# Mutating a nanobody against CutA

The target is the bacterial divalent-cation tolerance protein CutA.

Target sequence: MDTQALQVFVTFPTRESAESVAEGLVANHLAACAQILGPIKSVYRWQGQVESASEWLCLIKTSQKAFQDLANFVKSRHPYEVPEIIAVPICDGIPAYLNWLFESLRI

Starting nanobody, numbered sequentially along the chain: QVQLQESGGGLVQPGGSLRLSCAASGRISSNYAMSWFRQAPGKEREFVATAFMKNGGTFYADSVQGRFTVSRDNAKNTVYLQMNSLKPEDTAVYYCAILFGRVGESGKDYWGQGTQVTVSS

This is the structural model for those sequences.
């Protein structure tokens, strides 16, 4: 359970917010690393219409154990009232990389 | 519904200062952020700064870091943008916004009507 690595996805309305949160997560040992992609085009339905917007996507490596603290950190510093914060399990990886991932987190 | 009203724009010389205000009214969640954006003629709207109303956090676009400061008055549901060392490239219509996120059919981004800032000698 505490050995389950996660890939977390978070989207942001601005590059600056993505960078600020990513740096904070790594500095606080809530994430081993975070990659920032953008701009991306987000397409979604709003009030019956298909709309789009430019966003920035943050790819975050962490653990199941750290996820709740990570999510709370992101929510408190995210410009959106309801941010996208979702995770998938990392089912496999090179052992040295996974060891480093877990060593980078506080517990 | 939330309504946002900007004020404080005007004409200023390079190197000068202006203070913009954004007053929010209506039903607002307890943990929201107010963001400033600007749009110059012929350009896309760009991010300027954000103030978090509950925890006091802030962040800024690289182009304004060190020159602009956001602050808040929770009693008035108002955010301020203090703009110092203004440059001609800061000329734009400035908008405040509360962003909901890209989820569901509930909630919507709220935008003010904008206030013009012109930096010219």

All structures and effects below are computed predictions, not measurements, and real binding may differ.

## Design 1: F52S+F100I

F52S+F100I is disfavored by the calculation. The nanobody gives up aromatic rings in its binding loops CDR2 and CDR3, for a small serine and a branched isoleucine. Neither this design nor the starting one can be placed reliably on CutA, so contacts cannot explain the difference. The starting nanobody remains the parent sequence, the best so far and the base for new mutations.

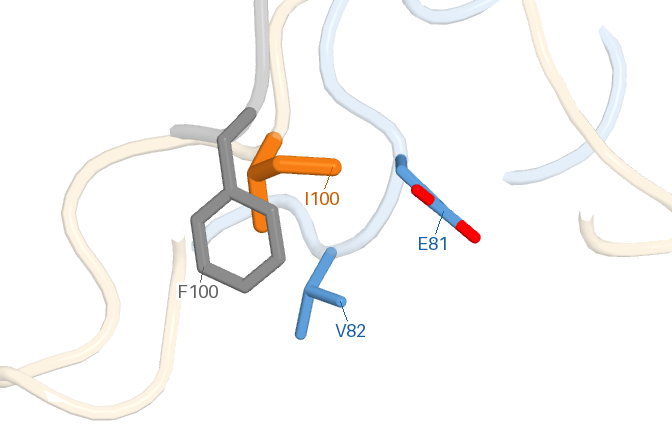
F100I near target Glu81 and Val82, with the old side chain gray, the new one orange and target residues blue. Only one of the repeated predictions is pictured each time, with dashes for its possible hydrogen bonds; the discussion ignores those that don't recur across predictions.

## Design 2: F59L+L99P

The predicted effect of F59L+L99P is negative. Leucine replaces a ring in CDR2, while proline restricts the CDR3 backbone and removes an amide hydrogen. Either could be costly, but the position on the target is again too uncertain to say why.

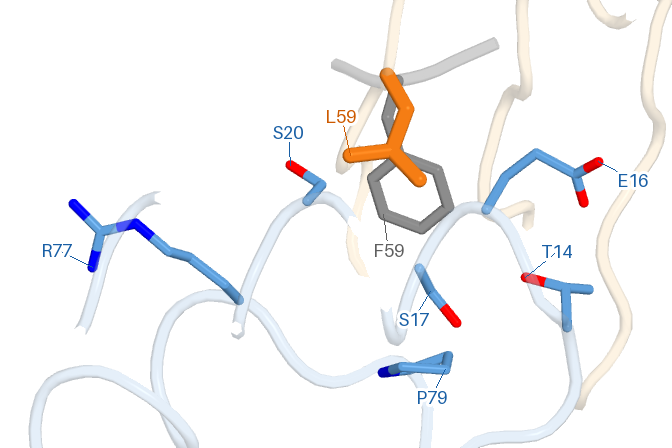
F59L near target Glu16, Ser17 and Ser20.

## Design 3: G57Y+E105T

G57Y+E105T is predicted to strengthen binding, and the nanobody now takes a well-defined position. In CDR2, Tyr57 hydrogen-bonds to target Ser20 and rests against target Arg77, both in helices; glycine has no side chain to span them. In CDR3, Thr105 only grazes target Trp46 and Gln47. Tyrosine offers the more visible explanation, but removing the charge of Glu105 may also matter. Both mutations enter the parent sequence.

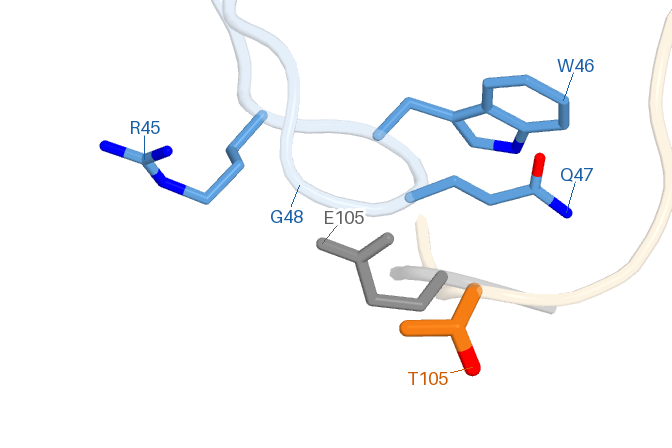
E105T near target Trp46 and Gln47.

## Design 4: G101V+R102L

G101V+R102L is strongly disfavored by the calculation. In the parent's CDR3, Gly101 brushes target Tyr80 and Val82, and Arg102 lies against target Tyr44, Ala53 and Tyr80. The mutant has no dependable placement. Valine may crowd or stiffen the loop, and leucine lacks the reach and charge that suit arginine to aromatic neighbors.

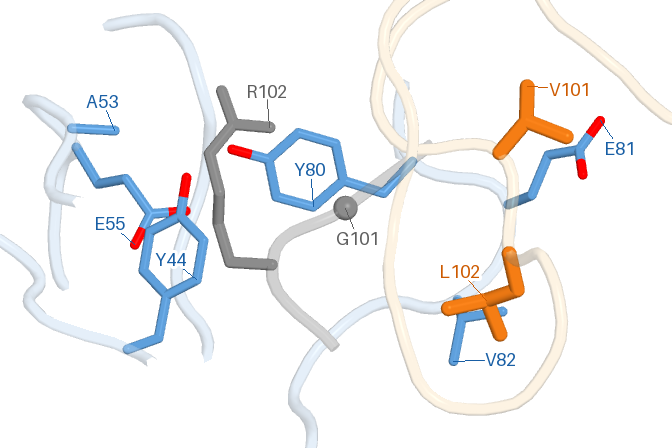
G101V+R102L overlaid on the parent's pose, near target Tyr44, Ala53, Tyr80 and Val82.

## Design 5: N55D+F100K

For N55D+F100K, the predicted effect is positive. In CDR2, a hydrogen bond from Asn55 to the backbone of target Ser76 gives way to a salt bridge between Asp55 and target Arg77. Lys100 forms a salt bridge with target Glu81, keeping phenylalanine's backbone hydrogen bond to Val82 but not that to Glu81. Nanobody Arg102 also gains a salt bridge, with target Glu55. Better charge matching plausibly explains the gain, and both mutations are carried forward.

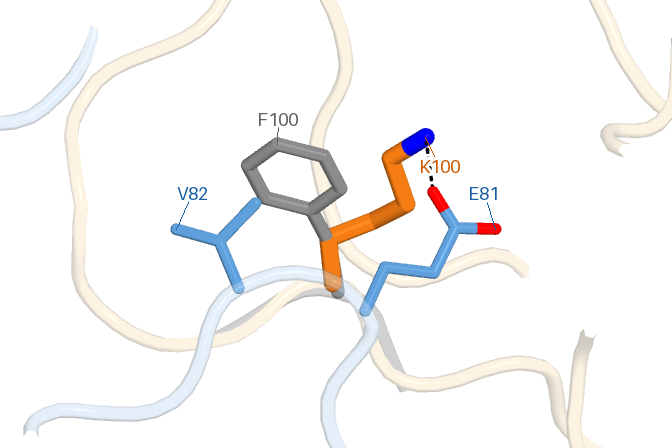
F100K beside target Glu81 and Val82.

## Design 6: L99D+K108P

L99D+K108P is predicted to weaken binding greatly. The parent's Leu99 nestles against target loop residues Pro13 and Tyr80, with a backbone hydrogen bond to Glu81, while Lys108, also in CDR3, leans on target Trp46. No reliable complex remains. Aspartate probably suits the nonpolar site poorly, and proline may distort the loop.

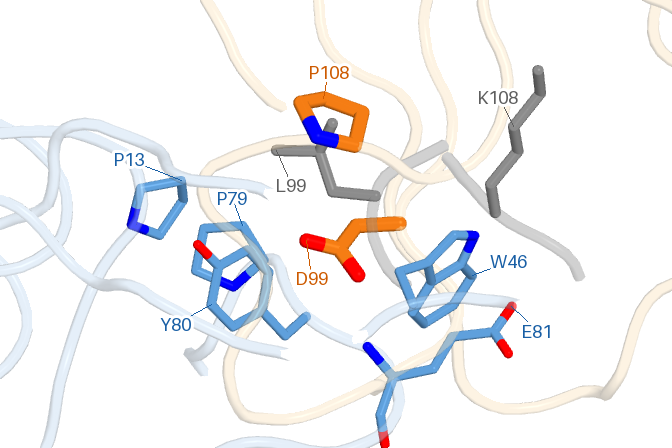
L99D+K108P overlaid on the parent's pose, near target Pro13, Trp46 and Tyr80.

## Design 7: L99G+S106V

The calculation strongly disfavors L99G+S106V, leaving the nanobody's position uncertain. Glycine removes the side chain that meets target Pro13 and Tyr80. Ser106 in CDR3 has no lasting target contact in the parent, so suspicion falls on position 99, although valine could alter the loop's shape.

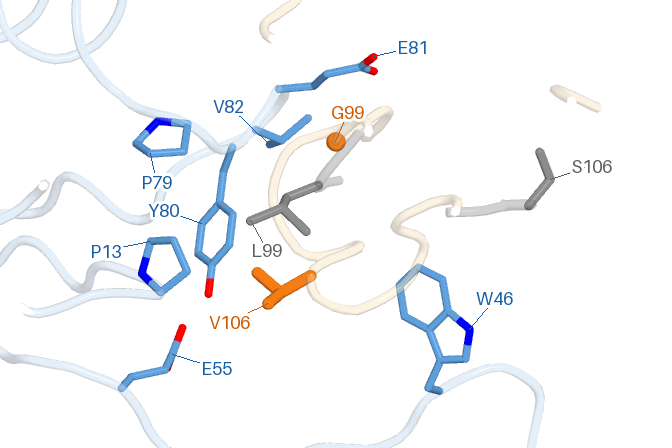
L99G+S106V overlaid on the parent's pose, near target Pro13, Trp46, Tyr80 and Glu81.

## Design 8: F52G+L99S

F52G+L99S has a large negative predicted effect. In the parent's CDR2, Phe52 covers target Ser76, Arg77 and His78, where a helix runs into a loop. Glycine removes that ring, and serine is a small, polar substitute for Leu99. The lost nonpolar surface may be why no well-defined complex emerges.

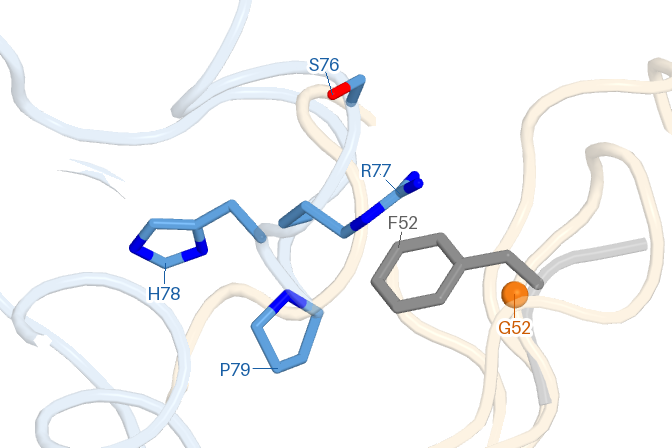
F52G overlaid on the parent's pose, near target Ser76, Arg77 and His78.

## Design 9: Y57D+K108S

Y57D+K108S is predicted to weaken binding. Asp57 forms a salt bridge with target Arg77, at the price of tyrosine's ring contact there and its hydrogen bond to target Ser20. Ser108 still meets target Trp46, as lysine does. Because nanobody Asp55 already pairs with Arg77, another acid may add too little to repay the loss.

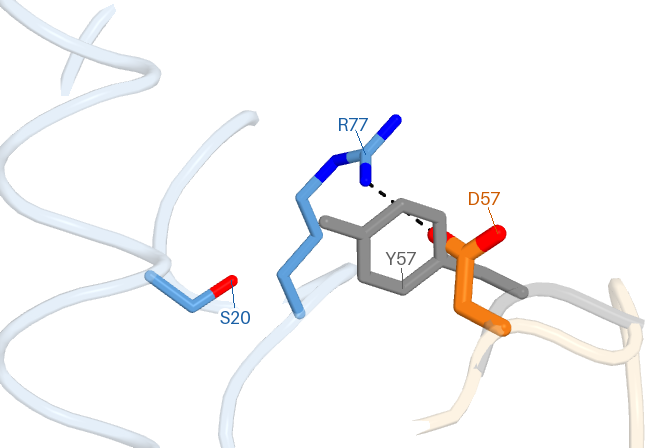
Y57D beside target Ser20 and Arg77.

## Design 10: D55E+Y57I

D55E+Y57I is disfavored by the calculation. Glu55 keeps aspartate's charge but loses the salt bridge to target Arg77, suggesting that length matters. Ile57 still touches Arg77 but has no hydroxyl for target Ser20. The losses spread: nanobody Phe59 leaves target Glu16, and nanobody Arg102 loses its salt bridge to Glu55 and hydrogen bond to Tyr80 on the target.

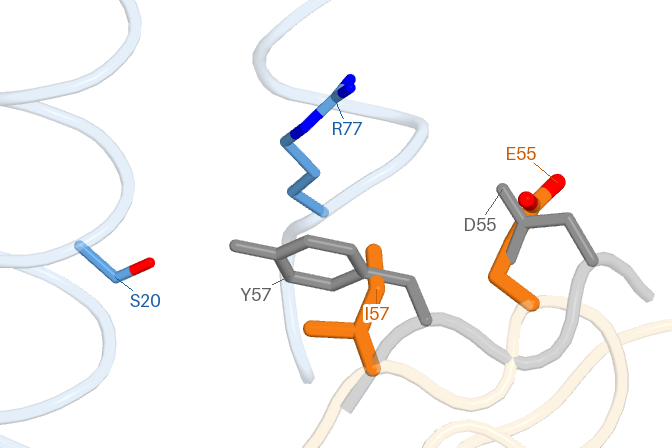
D55E+Y57I beside target Ser20 and Arg77.

## Design 11: G101L+R102D

The predicted effect of G101L+R102D is strongly negative, and the placement becomes unreliable. The parent's Arg102 lies against target Tyr44 and Tyr80 and pairs with target Glu55, which would be expected to repel aspartate. Leucine at 101 may also be too bulky where glycine passes close to the target.

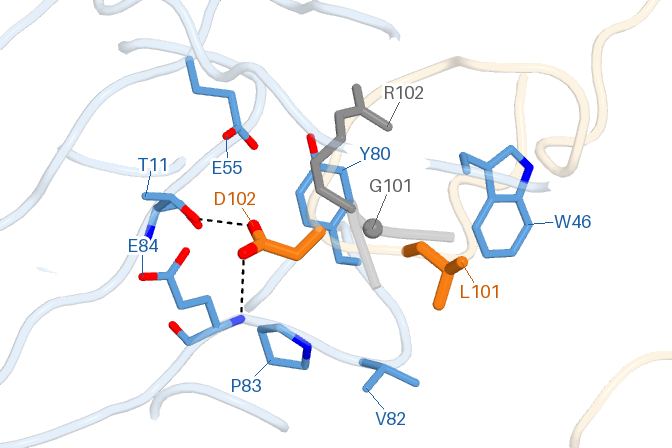
G101L+R102D near target Trp46, Glu55, Tyr80 and Val82.

## Design 12: F59Y+S106G

For F59Y+S106G, the predicted effect is about neutral. Phe59 lies along the target helix at Glu16, Ser17 and Ser20, and Tyr59 keeps the contacts with Glu16 and Ser17. Neither serine nor glycine at 106 engages the target consistently. The interface appears to tolerate the pair without benefiting, and the parent sequence is unchanged.

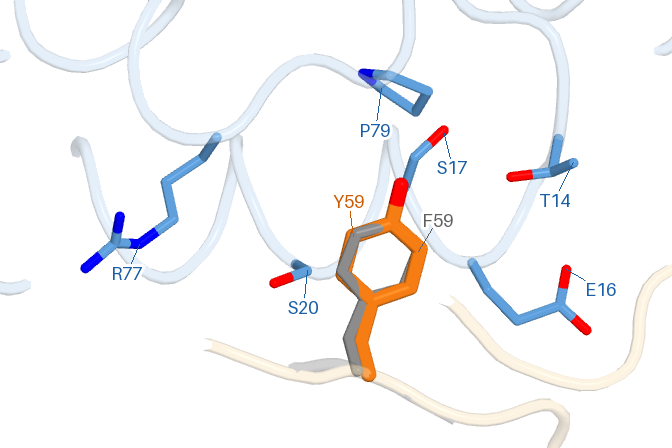
F59Y beside target Glu16, Ser17 and Ser20.

## Design 13: Y57K+L99Y

Y57K+L99Y is predicted to weaken binding sharply, with no trustworthy arrangement of the two chains. Lysine replaces the ring spanning target Ser20 and Arg77 and would bring a like charge toward the arginine. Tyrosine may be too large for leucine's place beside target Pro13 and Tyr80.

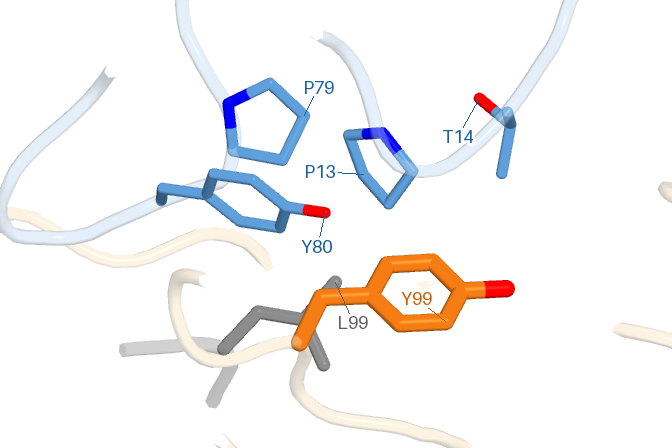
L99Y near target Pro13, Pro79 and Tyr80.

## Design 14: L99P+G101M

L99P+G101M is heavily disfavored by the calculation. Proline changes both the side chain facing target Pro13 and the backbone that bonds to target Glu81, while methionine adds bulk near target Tyr80 and Val82. The new contacts cannot be established, but a distorted CDR3 is a plausible cause.

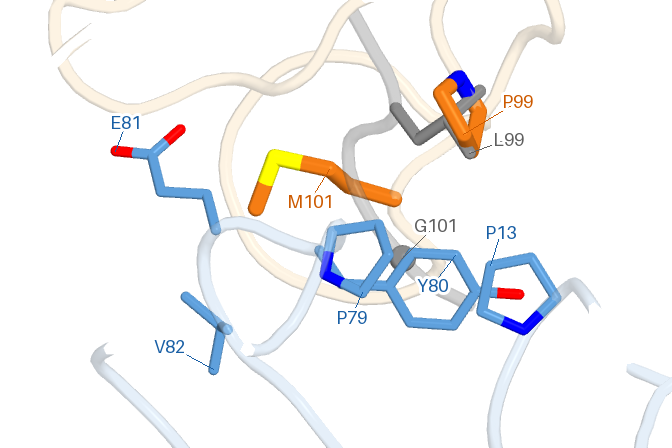
L99P+G101M near target Pro13, Tyr80, Glu81 and Val82.

## Design 15: A33N+Y57W

A33N+Y57W has a negative predicted effect. In CDR1, Ala33 only skims target Pro79, whereas Asn33 hydrogen-bonds to the backbone of target His78 and Pro79. Trp57 stays against target Arg77 but loses the bond to Ser20, and nanobody Arg102 loses its bond to target Tyr80. The added hydrogen bonds apparently do not offset the other changes.

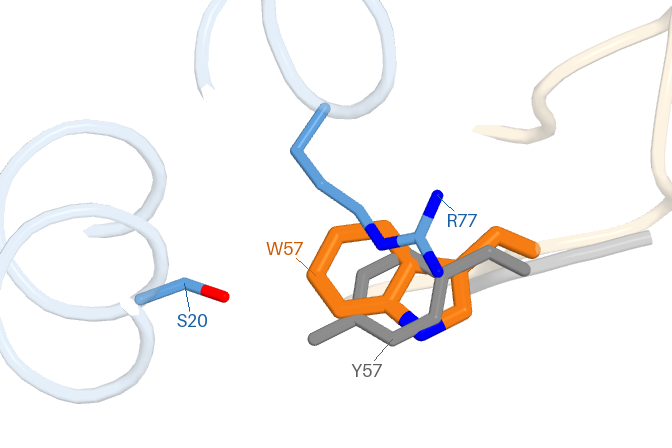
Y57W beside target Ser20 and Arg77.

## Design 16: K100F+V103H

K100F+V103H is predicted to strengthen binding greatly. The restored Phe100 trades lysine's salt bridge with target Glu81 and backbone bond with Val82 for a backbone hydrogen bond to Glu81, against which it also rests. His103, like valine before it, contacts target Val82.

Elsewhere in CDR3, Thr105 and Ser106 gain backbone hydrogen bonds to target Glu81. Leu99 loses its own bond to that residue and its contact with target Tyr80, and Arg102 no longer hydrogen-bonds to Tyr80. The gain may come from the loop resettling around Glu81, although neither mutation is tested alone. This design becomes the parent sequence.

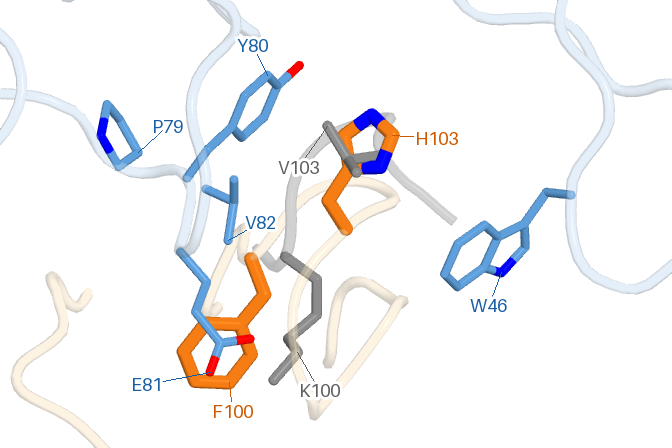
K100F+V103H near target Trp46, Glu81 and Val82.

## Design 17: Y57G+R102D

The calculation strongly disfavors Y57G+R102D and finds no convincing placement. The parent's Arg102 lies against the target's strand residues Tyr44 and Trp46 and pairs with Glu55; aspartate is shorter and oppositely charged. Glycine removes the link to target Ser20 and Arg77, so both CDR2 and CDR3 probably lose their hold.

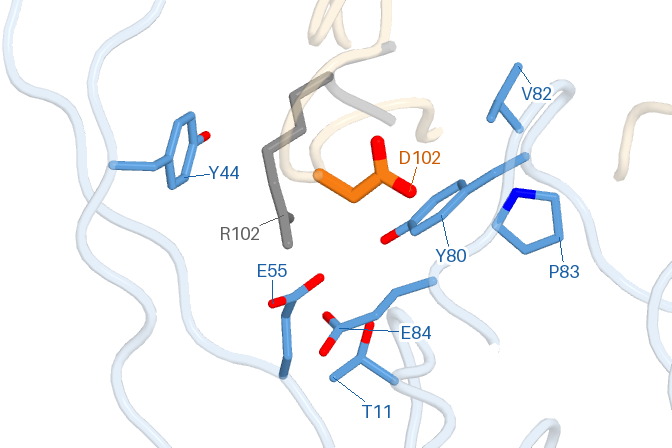
R102D near target Tyr44, Glu55 and Tyr80.

## Design 18: F52S+L99K

For F52S+L99K, the predicted effect is strongly negative, and the complex is poorly defined. Serine removes the ring lying against target Arg77 and His78, while lysine brings a charge to leucine's site at target Pro13. Lost nonpolar contact is a likely reason, and neither mutation is kept.

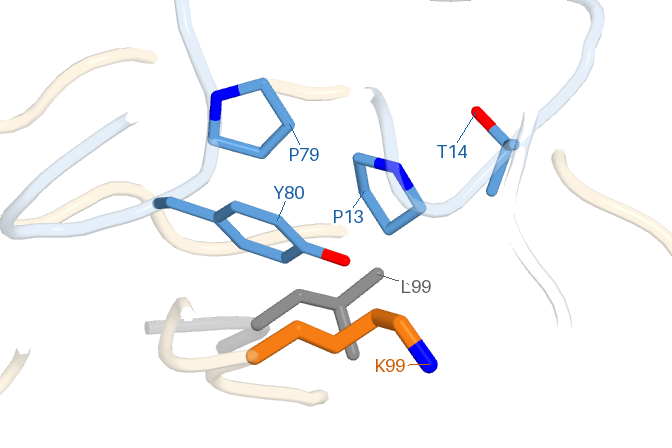
L99K near target Pro13, Thr14 and Tyr80.

## The final sequence: N55D+G57Y+V103H+E105T

Design 16 is the best overall, with a confidently modelled interface and much stronger predicted binding than the starting nanobody.

Final sequence: QVQLQESGGGLVQPGGSLRLSCAASGRISSNYAMSWFRQAPGKEREFVATAFMKDGYTFYADSVQGRFTVSRDNAKNTVYLQMNSLKPEDTAVYYCAILFGRHGTSGKDYWGQGTQVTVSS

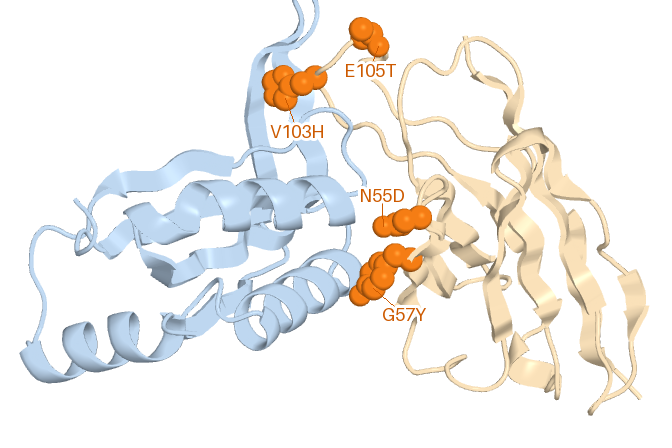
The final complex, with CutA pale blue, the nanobody pale orange and the side chains of N55D+G57Y+V103H+E105T as orange spheres.

## What CutA wants from a binder

Against the target's helices, the predictions favor an aromatic CDR2 with a short acidic side chain. Nanobody Phe52 covers Arg77 and His78, Asp55 pairs with Arg77, and Tyr57 offers a ring to Arg77 and a hydrogen bond to Ser20. Phenylalanine at 59, or apparently tyrosine, lies along target Glu16 and Ser17. Framework Phe37 and Phe47, neither of them varied, meet target Thr14 and Glu16 respectively.

In CDR3, the predictions favor leucine at 99 against target Pro13, glycine at 101, and arginine at 102 to reach target Tyr44, Trp46 and Glu55. Nanobody Phe100, Thr105 and Ser106 hold target Glu81 through backbone hydrogen bonds, with His103 against neighboring Val82.

The calculation disfavors every design that replaces nanobody Phe52, Tyr57, Leu99, Gly101 or Arg102, although paired mutations leave the individual costs uncertain. It also argues against placing like charges near target Arg77 or Glu55, and against giving up Tyr57 merely to gain a salt bridge or hydrogen bond.